The target is an ASCH domain-containing protein from Bacteroidota, possibly a single domain of it: MNILKIVIKGEYFDQIAAKTKKFEYRETSPFWQSRLYDNLGKKRSYDKIEFINGYNKNARRMEVKYEGFNKKGELYHIFLGEILSVTK

The starting design is a 91-residue minibinder: MSFLDFSFDFLPKKERKAAQAVLRKLARLDKSKLKPKKRIRLFDRYQKRIMRIVKKIDKKLTDPFLKQKLNNTGGDIVDHTNNAIEFLESQ

Computed backbone of the complex, before any changes:
């Protein structure tokens, strides 16, 4: 089970939970390049994304289906699929 | 991947300085010879500090583009810190 963990601000977390946000955007950076591509330059596979609402141990979490990404200019557009779970 | 690969250069100099100082502490801790339990405690302390700084700066900004970059950068640093903590806990 490969999970892409993403820590996000509560405002954006709520938008994804309400299904009003279909994409998550991240600037191209060494951090995101290493998470999205392997050492051979091939796109990594993930089964789901786990969004974490802040840094607290008891932070709300949400899992969504990972649907891949596109690079468009200086941004990665990460596609958000079906919501699989949400904790309180 | 190093904590110094994260950047706050898009922020005003005053706000940038505080965040960059915590990043340098995270980078030094990541390469330290301290015992795992102590490194875990310090990683947790520093990620809380970086998020407090991010929250303070977010309240000052009005540009939604800068707010998003700020919060994404803060979240990515926390994520990277949690990866380091998880590695240490697996030892």

The site on the target combines helix residues Y12, P30, F31, W32, S34 and R35, strand residues K5, V7, I8, R26 and E27, and loop residues K9, G54, Y55, N56 and K57. All structures and binding effects here are computed by a model, not measured. Each trial edits the best binder so far, called the template, and is compared with it.

## Trial 1

Binder M51, in helix 2, rests against target Y55. Binder D76, in helix 3, forms a salt bridge with target R26, touches F31 and W32, and hydrogen-bonds to W32. What does M51Y+D76K do?

Predicted affinity is far lower, and the model finds no reliable binding arrangement. A lysine facing target R26 may be repelled, but this trial cannot separate the two edits. Neither is kept.

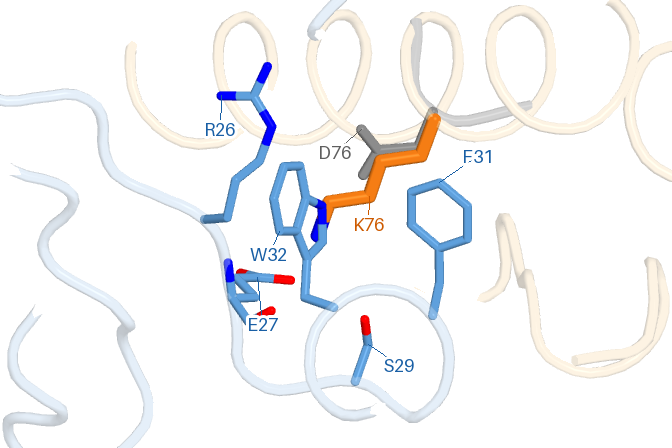
D76K, laid onto the template's pose near target R26, F31 and W32, with the old side chain gray, the new one orange and target residues blue. The close-ups each come from a single predicted structure, whose polar contacts are dashed; a bond that most other predictions lack is treated as absent in the text.

## Trial 2

Binder K69, in helix 3, lies against target E27 and forms a salt bridge with it. How does K69N fare?

It has lower predicted affinity and is dropped. Asparagine hydrogen-bonds to E27, probably a poor substitute for a charge pair. The salt bridge from binder E86 to target K5 also disappears.

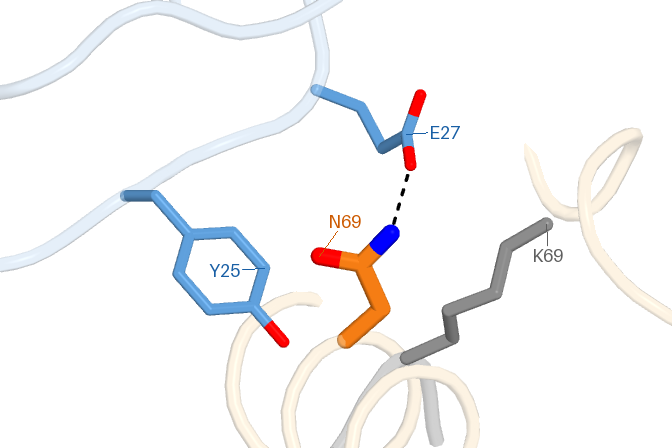
K69N beside target Y25 and E27.

## Trial 3

In helix 2, binder K48 touches target Y55. What follows from K48I?

Predicted affinity is about the same, so the template stays. Isoleucine makes no lasting target contact, which suggests that the lysine's contact contributes little.

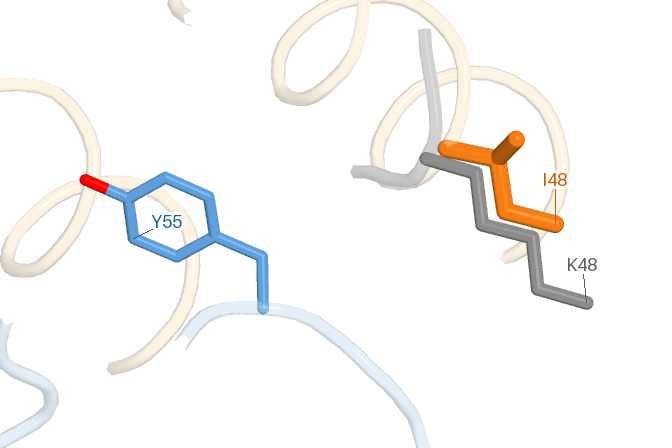
K48I with target Y55.

## Trial 4

Binder N71, in helix 3, sits against target K9. What is the effect of N71D?

Predicted affinity is lower, and N71 remains. Aspartate still touches K9 but forms no salt bridge. Its charge may be costly to strip of water here, even with a lysine nearby.

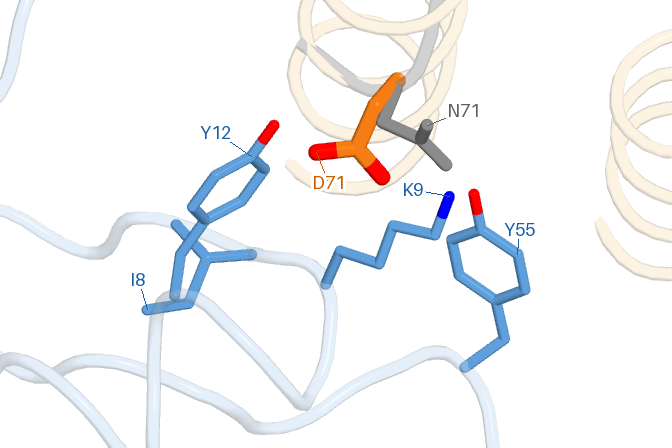
N71D among target I8, K9, Y12 and Y55.

## Trial 5

Binder D79, in helix 3, contacts target V7 and makes a salt bridge with R35. What happens with D79V?

Predicted affinity is far higher, and this variant becomes the template. Valine gives up the salt bridge but touches both V7 and F31 of the target. A nonpolar side chain probably suits these hydrophobic neighbors much better than a carboxylate does.

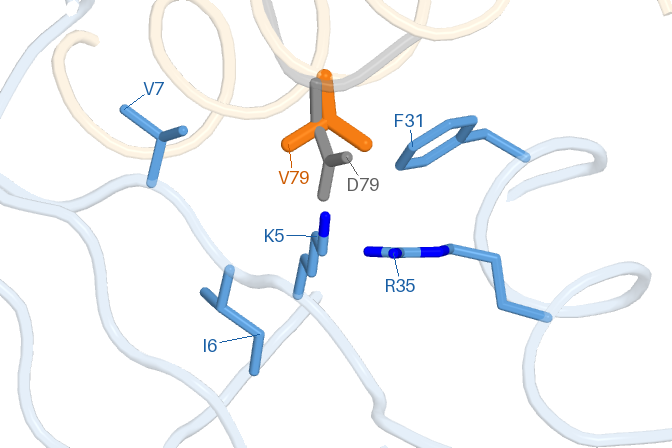
D79V with target V7, F31 and R35.

## Trial 6

In helix 2, binder D58 pairs with the positive charge of target K9. How does D58Y compare?

Predicted affinity hardly changes, and the edit is not kept. Tyrosine hydrogen-bonds to target E11 and lies against Y12, while binder Q68 and N71 gain hydrogen bonds to the target. These gains may simply offset the lost salt bridge.

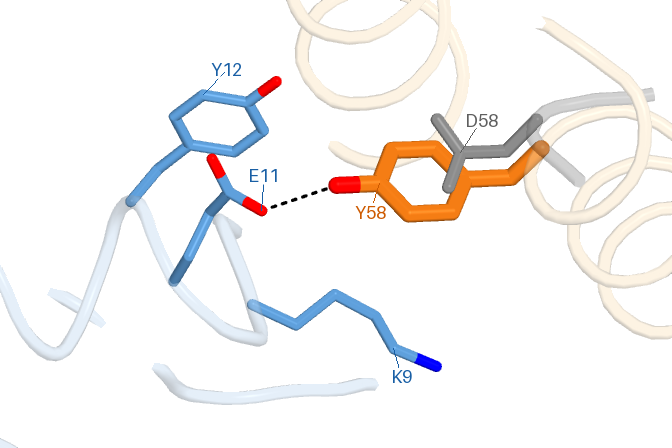
D58Y near target K9, E11 and Y12.

## Trial 7

Binder K69 still has its salt bridge to target E27. What does K69H do?

The result is lower predicted affinity, so lysine stays. Histidine touches E27 without a salt bridge. Since histidine is mostly neutral, both this edit and K69N point to a need for positive charge here.

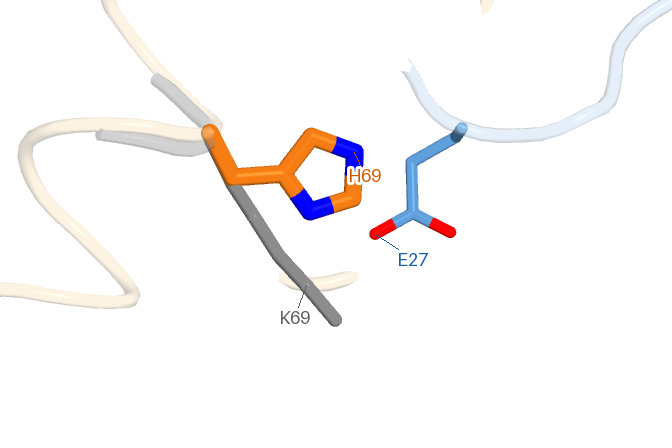
K69H beside target E27.

## Trial 8

Binder M1, in the N-terminal loop, leans on target F31. What comes of M1E?

Predicted affinity is lower, and the template is unchanged. Glutamate holds no stable contact with the target, probably because it prefers water to the aromatic surface that methionine covers.

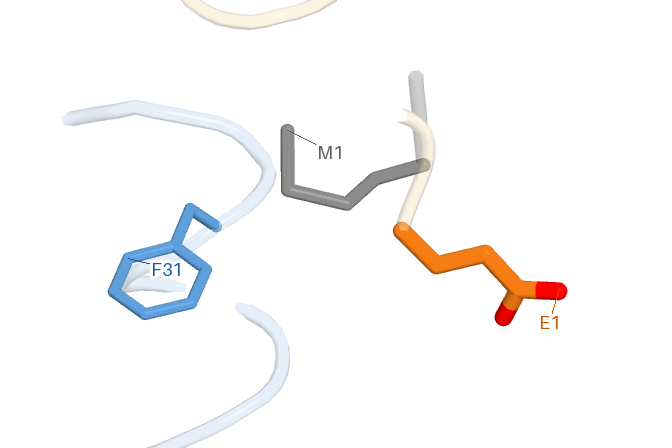
M1E with target F31.

## Trial 9

Binder F6, in the same loop, also contacts target F31. How does the design respond to F6P?

Its predicted affinity is far lower, and the edit is discarded. Proline has no persistent target contact, and the binder shifts. Binder N71 gains hydrogen bonds to target Y55, but binder M1, D5 and K48 lose target F31, P30 and Y55, respectively. Removing the aromatic ring and constraining the backbone probably dislodges the loop.

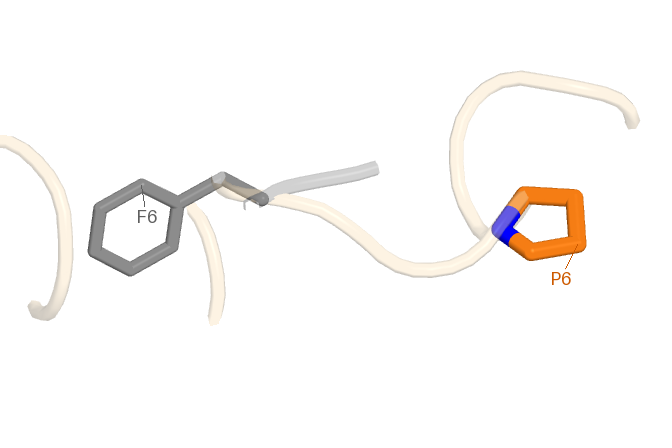
F6P, with the old binder laid onto the new pose and no target residue close enough to draw.

## Trial 10

Binder M1 touches target F31, and binder D58 forms a salt bridge with target K9. What does M1W+D58E do?

Predicted affinity is far lower, so neither edit carries forward. Both new residues keep the old interactions, and only the contact between binder K48 and target Y55 is lost. The contacts do not explain so large a drop, and neither edit can be singled out.

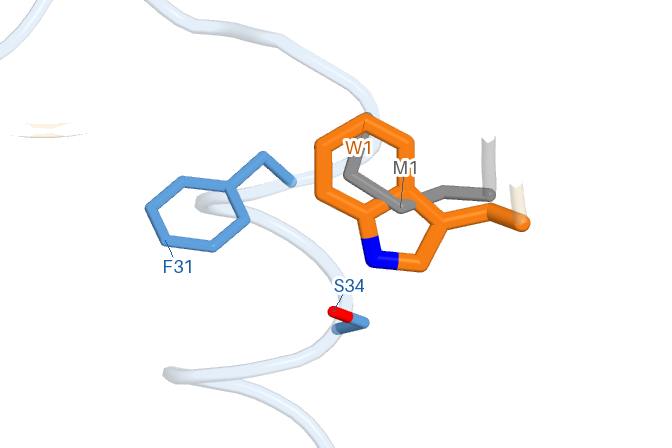
M1W near target F31 and S34.

## Trial 11

In helix 3, binder N71 touches target K9, while binder T73 has no regular target contact. What is the outcome of N71F+T73I?

Predicted affinity stays about level, and the template stands. F71 lies against target V7, I8, K9 and Y55, with a backbone hydrogen bond to Y55, while I73 stays out of contact. Binder V54 and V79 gain contacts, but K48 and Q68 lose theirs and D58 loses its salt bridge. Gains and losses may cancel.

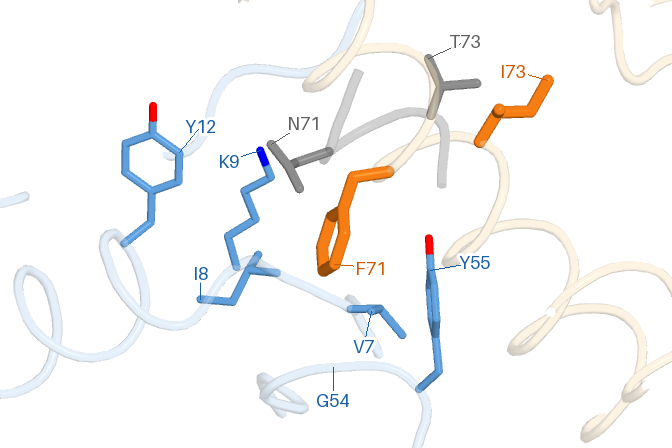
N71F+T73I with target V7, I8, K9 and Y55.

## Trial 12

Binder M51 rests on target Y55, and binder H80, in helix 3, rests on target F31. How does M51I+H80Y fare?

Predicted affinity is higher, and both edits enter the template. Each new residue keeps its predecessor's partner. Target Y55 gains contacts with binder V54 and K55 and a backbone hydrogen bond with N71, though it loses K48. Binder D58 loses its salt bridge, and V78 leaves target V7. A better fit around the target's two aromatic rings is plausible, but either edit could be responsible.

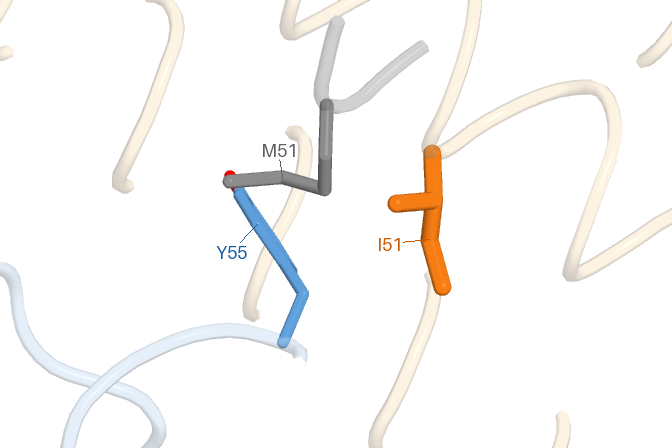
M51I beside target Y55.

## Trial 13

Binder D76 pairs with target R26, hydrogen-bonds to W32 and lies against both F31 and W32. What happens with D76M?

Far lower predicted affinity rules it out. No dependable pose emerges, so new contacts cannot be assigned. Methionine can replace neither the charge nor the strong hydrogen bonding of aspartate, which likely accounts for the loss.

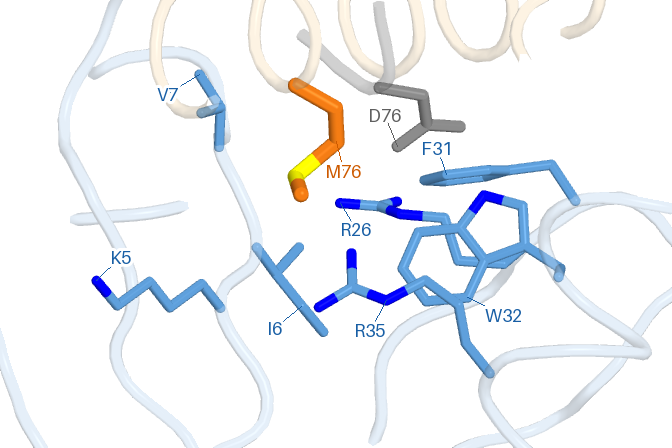
D76M among target R26, F31, W32 and R35.

## Trial 14

Binder V78, in helix 3, touches target Y55. What does V78L do?

Predicted affinity is essentially unchanged, and valine stays. Leucine touches the same tyrosine, so the position appears to tolerate a little more bulk without profiting from it.

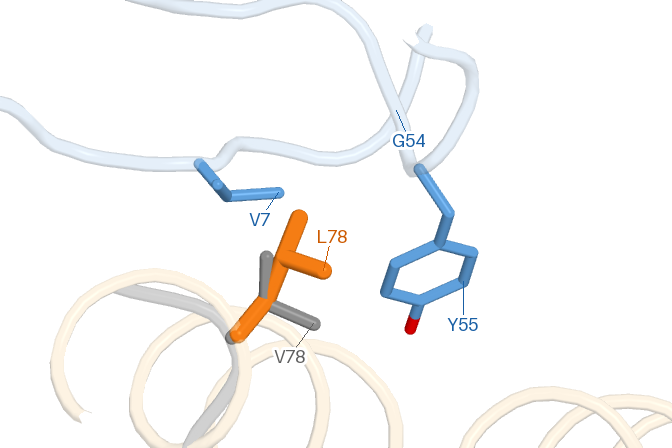
V78L near target V7, G54 and Y55.

## Trial 15

Binder K67, in helix 3, has no sustained contact with the target. What follows from K67S?

There is little change in predicted affinity, and the edit is left out. Serine adds a hydrogen bond to target K9, which may be worth no more than the bonds both groups would make with water.

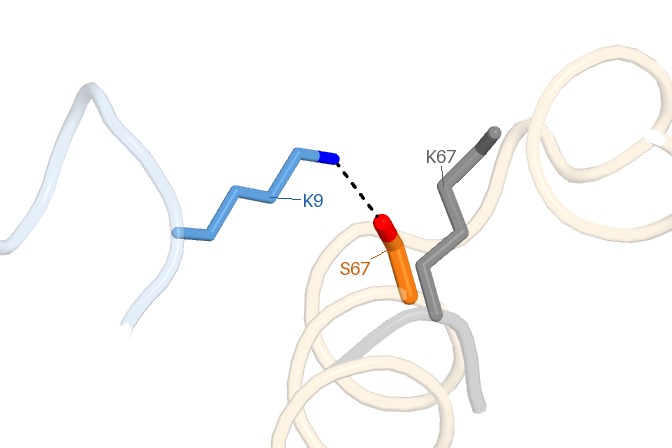
K67S with target K9.

## Trial 16

Binder K55, in helix 2, lies against target Y55. How does K55G compare?

Predicted affinity is lower, so the template keeps its lysine. Glycine loses the contact, and its flexibility may also destabilize the helix that presents binder I51 and V54 to the same tyrosine.

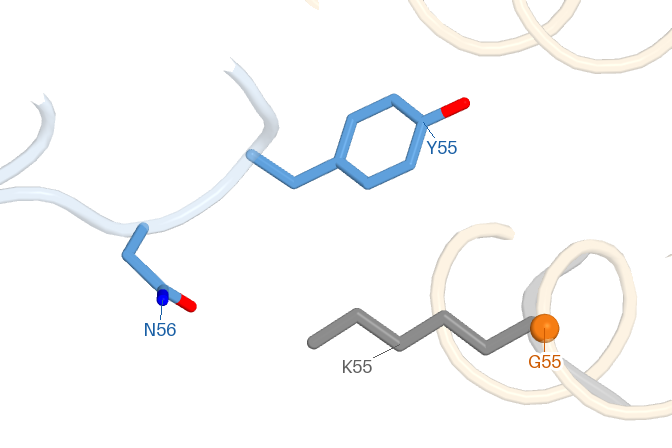
Binder edit K55G near target Y55 and N56.

## Trial 17

Binder D76 meets target R26 and the rings of F31 and W32. What is the effect of D76F?

Predicted affinity is far lower, and the model cannot place the binder with confidence. Aspartate stays. As with methionine, hydrophobic bulk seems unable to stand in for the salt bridge to R26 and the hydrogen bond to W32.

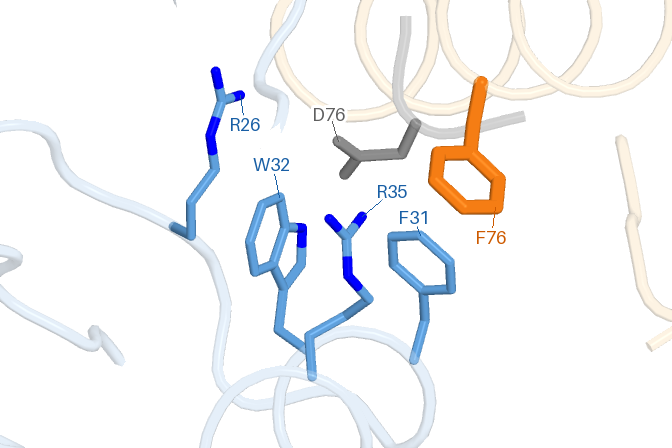
D76F with target R26, F31, W32 and R35.

## Trial 18

Binder N71 now touches target K9 and hydrogen-bonds to Y55, including through the backbone. What does N71F do on its own?

Predicted affinity is higher, and the variant becomes the template. F71 keeps the backbone hydrogen bond and spreads across target V7, I8, K9 and Y55, probably burying more nonpolar surface. Binder Q68 moves from target Y12 to K9, and binder V79 reaches target K5. Binder K55 loses its contact, and N72 loses its hydrogen bond to target R26. The difference from trial 11 could reflect the absence of T73I or the changed template.

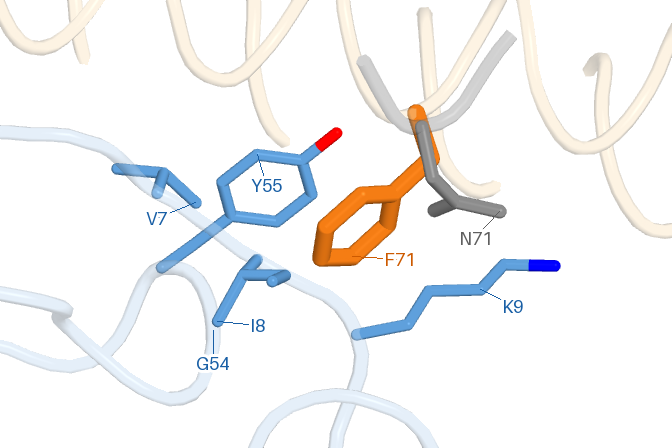
N71F among target V7, I8, K9 and Y55.

## Trial 19

Binder N72, in helix 3, now only grazes target R26. What comes of N72L?

The variant has lower predicted affinity and is set aside. Leucine just brushes target V7 and R26. Binder F71 gains target G54, but binder Q68 and V79 lose target K9 and K5. Leucine may disturb its neighbors while adding little packing of its own.

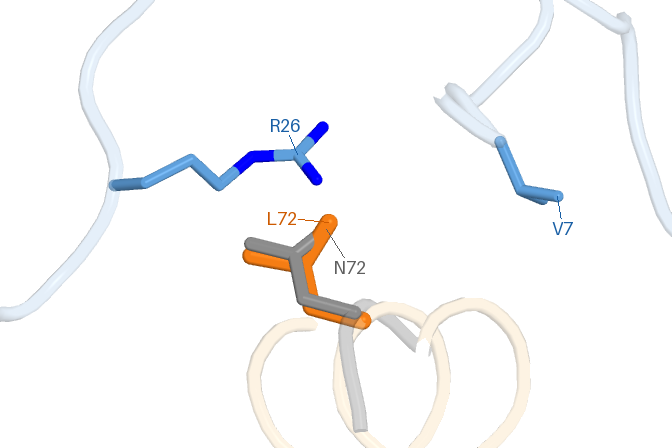
N72L near target V7 and R26.

## What this target wants

The best design carries M51I+N71F+D79V+H80Y, with a confidently modelled interface and far higher predicted affinity than the start: MSFLDFSFDFLPKKERKAAQAVLRKLARLDKSKLKPKKRIRLFDRYQKRIIRIVKKIDKKLTDPFLKQKLFNTGGDIVVYTNNAIEFLESQ

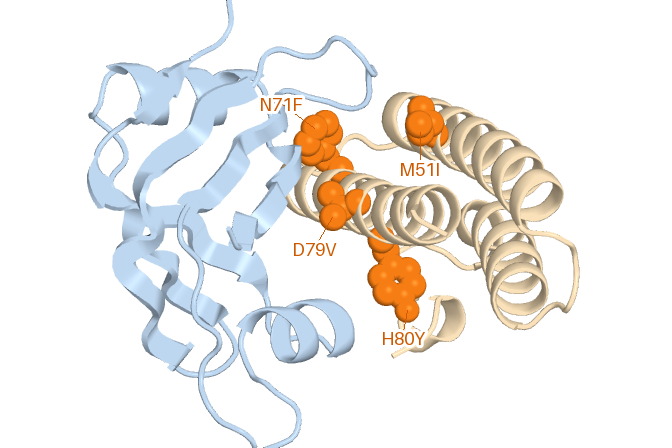
The final complex, with the target pale blue, the binder pale orange and the side chains that differ from the start as orange spheres.

The predictions favor an interface built mainly on binder helix 3, with aspartate at 76 for target R26 and W32, and lysine at 69 for target E27. Alongside these charges, they favor a small nonpolar residue at 79 and phenylalanine at 71, facing target V7, I8, K9 and Y55. Isoleucine at 51 and tyrosine at 80, against target Y55 and F31, are supported only as a pair. In the binder's N-terminal loop, M1 and F6 are best kept as hydrophobic cover for target F31.

The predictions disfavor replacing binder D76, neutralizing 69, and placing acidic residues at 1, 71 or 79. Proline at 6, glycine at 55, leucine at 72 and the pair M1W+D58E also lower predicted affinity. The single edits tried at 48, 58, 67 and 78 make little difference, even when they add a hydrogen bond, so a new contact alone is no promise of higher predicted affinity.